Engineer: How does a nanobody grip a surface that mixes acidic and basic side chains with hydrophobic ones, much of it on helices? Burying a charge without a partner is costly, and nonpolar groups need a close fit. That is the problem at this site on an AAA domain-containing protein from Kribbella.

The target sequence is: MTDGPLLIVLTGLPYCGKTTLARALEQEGATVVELDHINRERGFRIEDGVPMAEWPETIRQAEVRIAQSGAEVVVLSWVNPSERDRQRWRDFASARGMRHLVVYLAADQELLDARRSAAVAAPDRHMLSDKVLQRVQRRFQPPTDALVLDATWSTRKQAELVTAAL

The starting nanobody is: QVQLQESGGGLVQAGGSLRLSCAASGTTSNIYTMGWYRQAPGKERELVASITSDGITKYADSVKGRFTISRDNAKNTVYLQMNSLKPEDTAVYYCAVSSRLLVYRARDYDYWGQGTQVTVSS

Backbone model:
């Protein structure tokens, strides 16, 4: 049936606009699970990077939150840098009878730099160090089996394309 | 409040065509998605087609290639051109509109018309 709960899996580089899209959907009733938030609750400083050995537990906690949410729509927000990471979420959703869609917010470097600079002007966000950002950018594997959205598009247009893929 | 008025339904022979129209009036500035649903006796209401203000469309698999949705943003009117009609297309067709960002289920539509009957005879 097409009426089961929906998992939207966001992927993309830092500053590509994942949080903006997630917040817009949250305002209309979606539940957002953000791995950076879980890491902060676990005591990590996101700006300094989270050790690789810690990610399995953060992912497990995200899975628990999704499974326990009871929400009709859940947005999972993380870089989701590899196909293995993205496939893990597809497998997780399928095992629970959830519909799922992987959504890639594609941004060129000029856009990412501009958005990072704007984030410094709004200091209520934690800023990744240059070292962490460069490492994430080097490790990111652009997806080949996701809905690709242009990060320069309005949130409205992005959501409309998500709708069309469902 | 938004009011929706459907027109264009009727009886047609299999293989024929009909064009449905739906005009929205009232507080229409926030209408982003317009769509057509249909309901046959004893069945659940199902999406036929939807279109956003930017012209992004979605179709049910059963109507792809035969039906075309379009809209006139200046008139707040959505159209459904139905070609190569089959007896299976017999249903009440409902116009619906939404101001939501994510619109993929019937419950995501805020306003509904009264419906117009389409009957396709064999």

Analyst: Every structure and binding effect here comes from a model, and none is an experimental measurement. Residues are numbered sequentially along each chain, without an antibody numbering scheme.

Engineer: The first trial is Y32N, in the binder's CDR1. What happens?

Analyst: It is predicted to strengthen binding and becomes the running best. Tyr32 rests against target Arg156, whereas Asn32 hydrogen-bonds to both Arg156 and Glu160. A small amide that can donate and accept hydrogen bonds plausibly suits these oppositely charged helix residues, even though the binder's Arg100, Leu101 and Leu102 give up some contact.

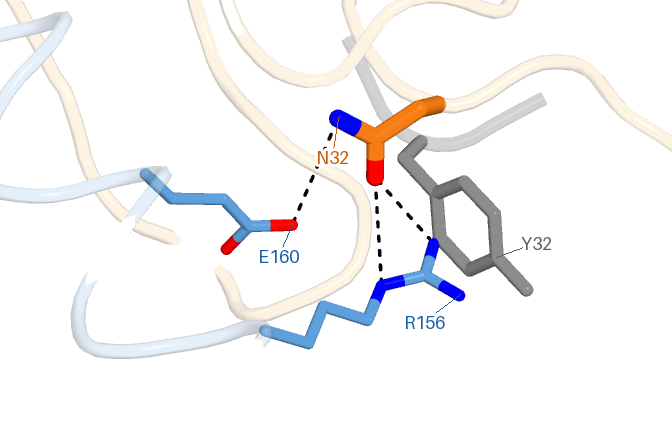
Y32N beside target Arg156 and Glu160, with the old side chain gray, the new one orange and target residues blue. The close-ups each come from a single predicted structure, whose polar contacts are dashed; the text goes by what most predictions agree on, which may be fewer bonds.

Engineer: What about K58A, in CDR2?

Analyst: Predicted affinity is far lower, so Lys58 stays. The lysine lies against target Ala164, which a short alanine may struggle to reach. The variant has no reliable modelled pose, so that explanation is tentative.

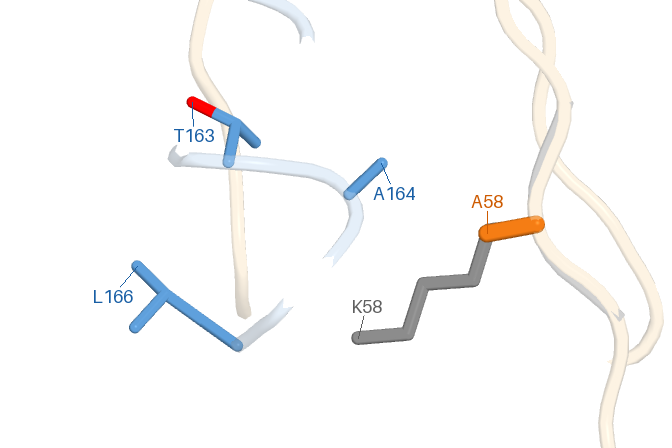
K58A laid onto the earlier design's pose, with target Thr163, Ala164 and Leu166.

Engineer: And T52S, in the same loop?

Analyst: The predicted effect is neutral, and Thr52 is kept. Both residues hydrogen-bond to target Glu160 and sit against it, and the variant adds a backbone hydrogen bond from binder Val103 to target Thr163. With the hydroxyl preserved, threonine's methyl group seems dispensable.

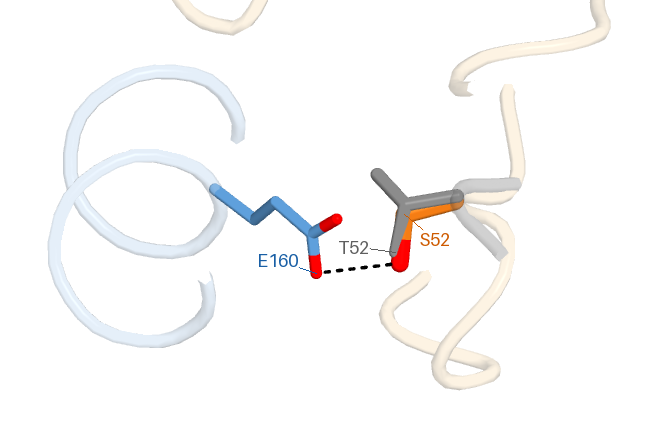
T52S beside target Glu160.

Engineer: How does S53K, also in CDR2, fare?

Analyst: It outperforms the running best in silico, making Y32N/S53K the new reference. Ser53 hydrogen-bonds to target Arg156, while Lys53 only grazes Arg156 and Glu160. Elsewhere, binder Val103 gains a backbone hydrogen bond to target Thr163, and binder Asn32 loses its bond to Arg156. Positive charge near Glu160 might help, but the contacts offer no clear explanation.

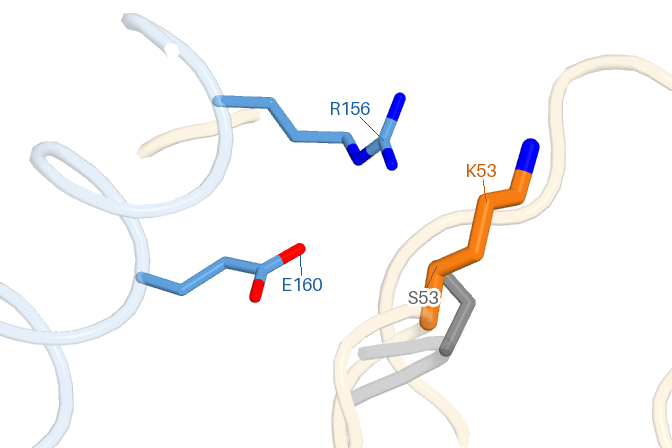
S53K with target Arg156 and Glu160.

Engineer: What does R105H do in CDR3?

Analyst: It is predicted to weaken binding sharply and is dropped. Arg105 forms a salt bridge with Glu72 on a target loop. Histidine, shorter and mostly uncharged, merely brushes target Thr2. The binder's Leu101 and Tyr104 also lose packing on target Ala159 and Leu6, respectively, and binder Lys53 ends up near the like charge of Arg156. The salt bridge may therefore help position the whole loop.

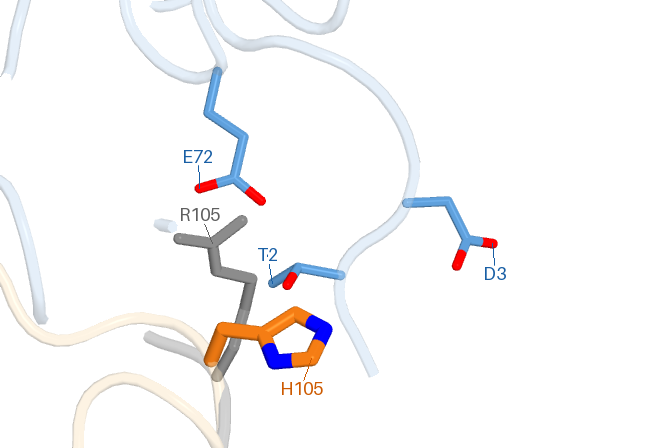
R105H with target Thr2, Asp3 and Glu72.

Engineer: Suppose N32Y restores the original CDR1 residue.

Analyst: The predicted effect is negative, so Asn32 remains. Its hydrogen bond to target Glu160 gives way to a tyrosine that packs on and hydrogen-bonds to target Arg156. Binder Leu102 regains contact with target Val162, but binder Asp54 loses the salt bridge it now makes with Arg156. The ring may compete for that arginine, and both comparisons at this position favor the smaller residue.

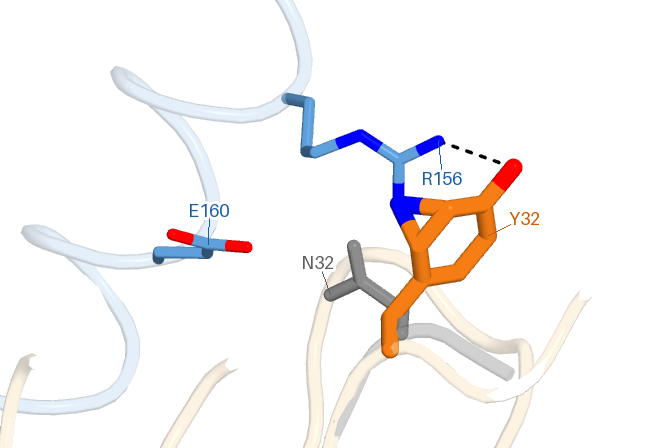
N32Y beside target Arg156 and Glu160.

Engineer: What comes of D54S, in CDR2?

Analyst: Predicted affinity is lower, and Asp54 is retained. The aspartate pairs with target Arg156 but also presses against the like-charged Glu160. Serine removes that repulsion and hydrogen-bonds to Glu160, while binder Asn32 switches its hydrogen bond from Glu160 to Arg156. The salt bridge is apparently worth more than relief from the neighboring acid.

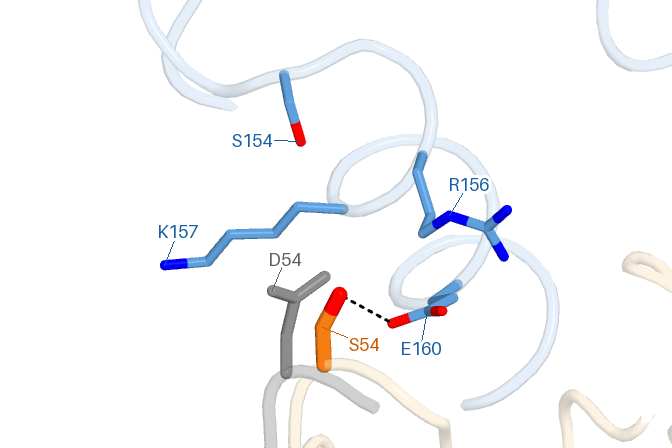
D54S with target Ser154, Arg156, Lys157 and Glu160.

Engineer: And I56F, further along CDR2?

Analyst: This mutation is predicted to strengthen binding, and the running best becomes Y32N/S53K/I56F. Ile56 contacts target Leu161, whereas Phe56 spreads across Trp153, Lys157, Glu160 and Leu161. A broad ring probably suits this patch because the hydrocarbon portions of charged side chains also offer packing surface. Binder Asp54 gains contact with Lys157 and a backbone hydrogen bond with Glu160, and binder Lys58 settles against target Leu166, although Asn32 loses its bond to Glu160.

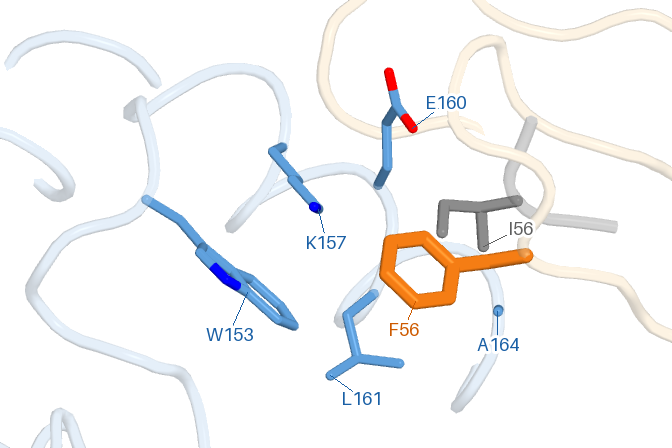
I56F with target Trp153, Lys157, Glu160, Leu161 and Ala164.

Engineer: How does Y104V, in CDR3, compare?

Analyst: It underperforms badly in silico and is set aside. Tyr104 lies against the target's Leu6, on a strand, and Leu166, at the chain's end. Valine is hydrophobic but probably too short to span them, though the model cannot place this variant with confidence.

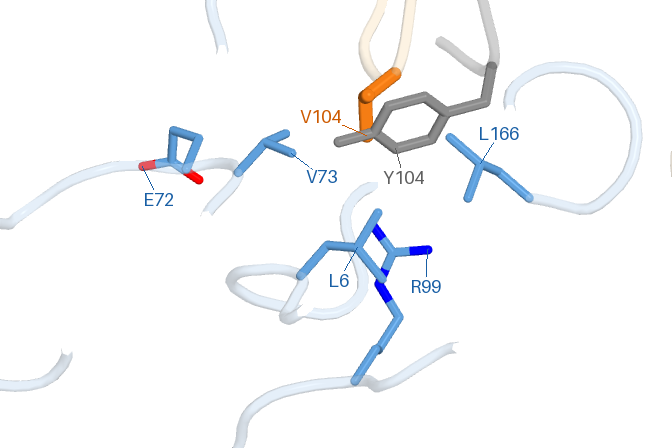
Y104V with target Leu6, Glu72, Val73, Arg99 and Leu166.

Engineer: What if CDR2 takes T52I?

Analyst: The predicted effect is strongly negative, and Thr52 stays. Isoleucine lacks the hydroxyl that bonds to target Glu160, and it adds bulk beside that charge. No dependable pose emerges, but serine's earlier neutral result suggests that this position needs a small hydrogen-bond donor.

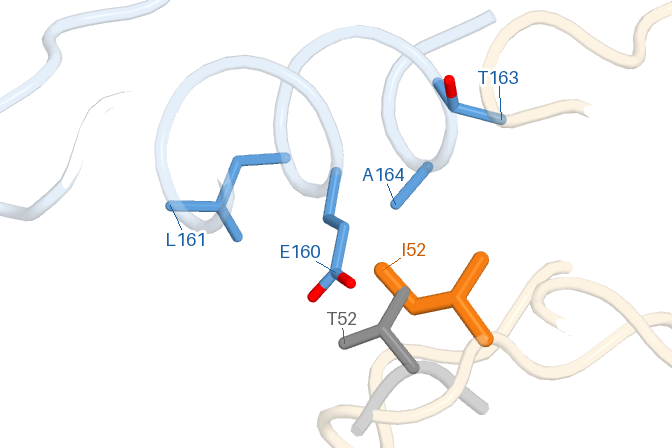
T52I with target Glu160, Leu161, Thr163 and Ala164.

Engineer: What is the outcome for V103W, in CDR3?

Analyst: Predicted affinity falls steeply, so the running best keeps Val103. That residue uses its backbone to hydrogen-bond with target Thr163, which holds the loop close to the helix. Tryptophan may be too large for such an approach, but its pose is too uncertain to establish a clash.

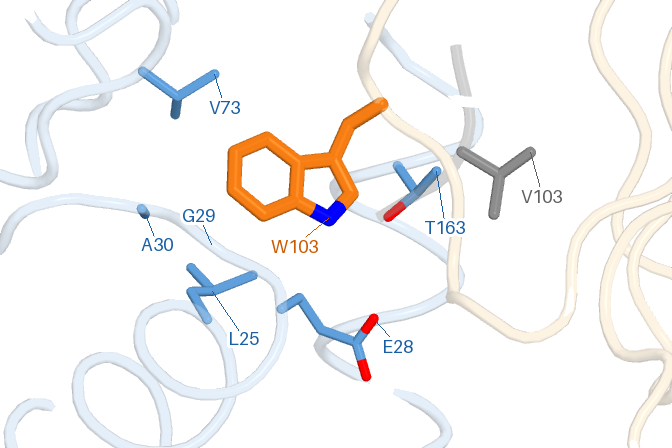
V103W with target Leu25, Glu28, Gly29, Ala30, Val73 and Thr163.

Engineer: And F56L, back in CDR2?

Analyst: It is predicted to weaken binding greatly, and Phe56 is kept. Leucine still touches target Glu160 and Leu161 and picks up Ala164, but loses Trp153 and Lys157. The contacts that binder Asp54 and Lys58 gained alongside phenylalanine disappear too. With both isoleucine and leucine trailing, the ring's reach and flat shape seem to matter beyond hydrophobicity alone.

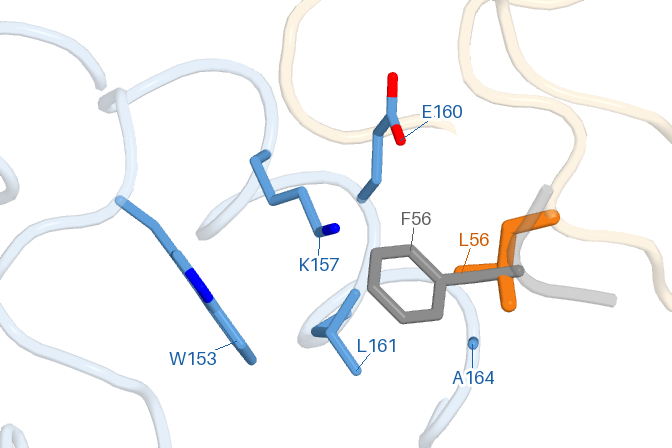
F56L with target Trp153, Lys157, Glu160, Leu161 and Ala164.

Engineer: What does R107N, in CDR3, change?

Analyst: Predicted affinity is essentially unchanged, and the mutation is not carried forward. Arg107 forms a salt bridge with target Glu72, while asparagine makes no lasting contact with the target. Binder Arg105 also pairs with that glutamate, which may make this bridge redundant.

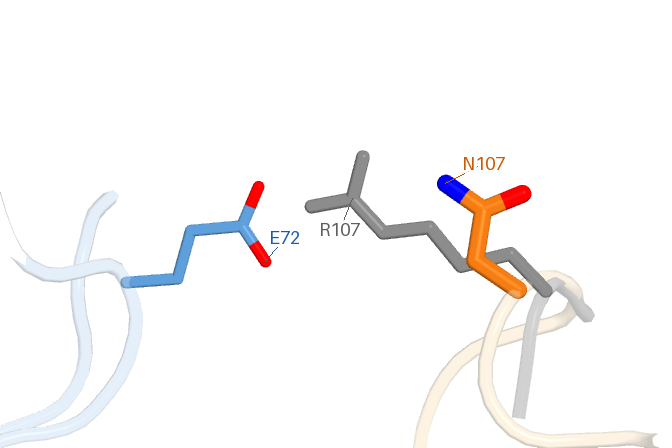
R107N with target Glu72.

Engineer: How about T57P, in CDR2?

Analyst: It underperforms the running best in silico, so Thr57 remains. Either residue makes only glancing contact with target Ala164, but with proline, binder Phe56 loses its packing on target Trp153. Proline restricts the backbone and removes its amide hydrogen, which could shift the neighboring ring.

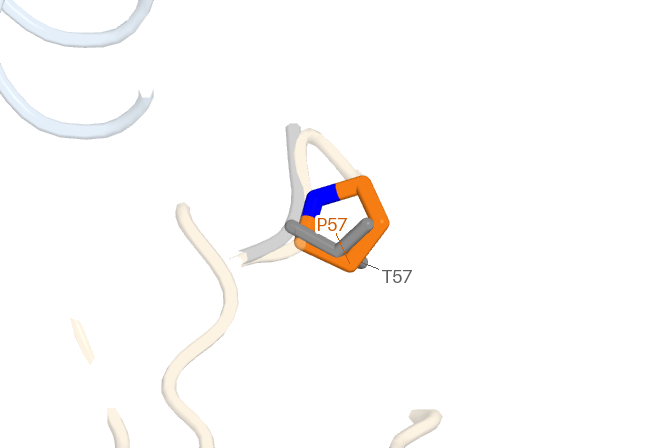
T57P, with no target residue close enough to be drawn.

Engineer: And R107H, in CDR3?

Analyst: The predicted effect is negligible, leaving Arg107 in place. Histidine replaces the salt bridge to target Glu72 with only a faint contact. The same substitution carries a large predicted cost at binder position 105, so arginines sharing a partner need not contribute equally.

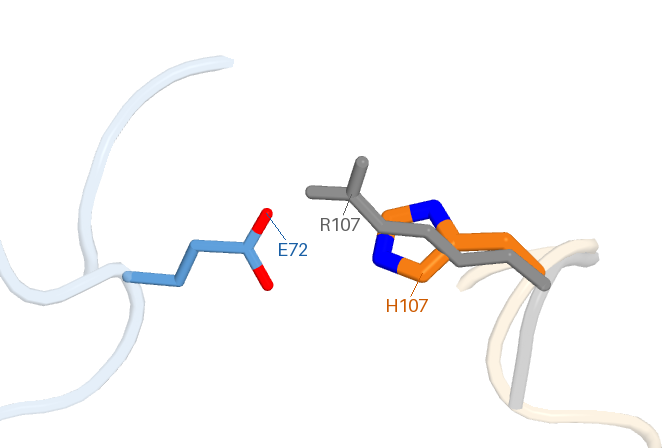
R107H with target Glu72.

Engineer: What happens when K53S restores the original serine in CDR2?

Analyst: Predicted affinity is much lower, and Lys53 is retained. The lysine only skims target Arg156 and Glu160, yet the serine variant has no trustworthy pose. The direction agrees with the earlier trial here, but the contacts do not explain the size of the loss.

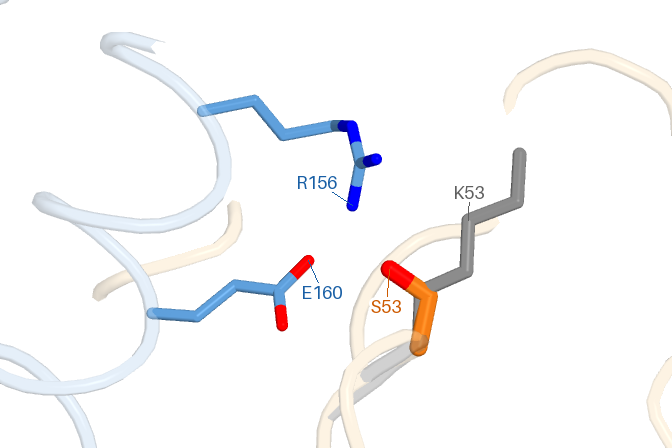
K53S laid onto the earlier design's pose, with target Arg156 and Glu160.

Engineer: Which design is best overall?

Analyst: Y32N/S53K/I56F, which far outperforms the starting nanobody in silico and has a confidently modelled interface.

Its sequence is: QVQLQESGGGLVQAGGSLRLSCAASGTTSNINTMGWYRQAPGKERELVASITKDGFTKYADSVKGRFTISRDNAKNTVYLQMNSLKPEDTAVYYCAVSSRLLVYRARDYDYWGQGTQVTVSS

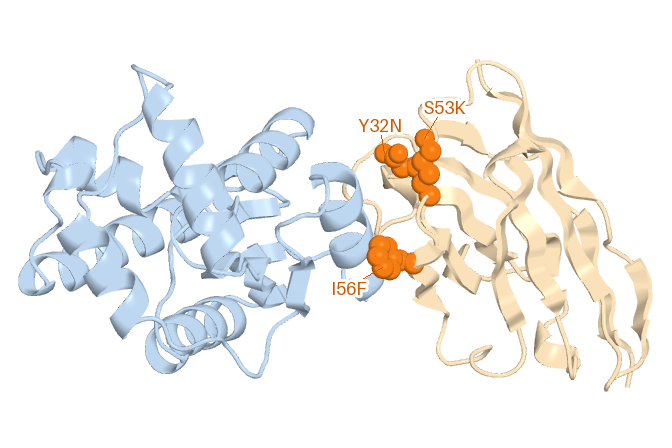
The whole final complex, with the target pale blue, the binder pale orange and side chains that differ from the start as orange spheres.

Engineer: So what does this target want from a binder?

Analyst: Along the target helix bearing Arg156 and Glu160, the predictions favor a small amide at binder position 32, a small hydroxyl at 52 and an aspartate at 54 to pair with Arg156. They favor an aromatic ring at 56, reaching target Trp153 and Lys157, and lysines at 53 and 58. Lys58 meets target Leu166, while the role of Lys53 remains unexplained.

In CDR3, they favor a compact residue at 103, whose backbone bonds to target Thr163, a large ring at 104 against target Leu6 and Leu166, and arginine at 105 for target Glu72. Position 107 is more forgiving. The binder's Leu101 and Leu102 also pack into the modelled interface, though no trial varies them.

The predictions argue against nonpolar bulk at binder position 52, tryptophan at 103, proline at 57, a return to tyrosine at 32 or serine at 53, and trimming the side chains at 54, 56, 58, 104 or 105.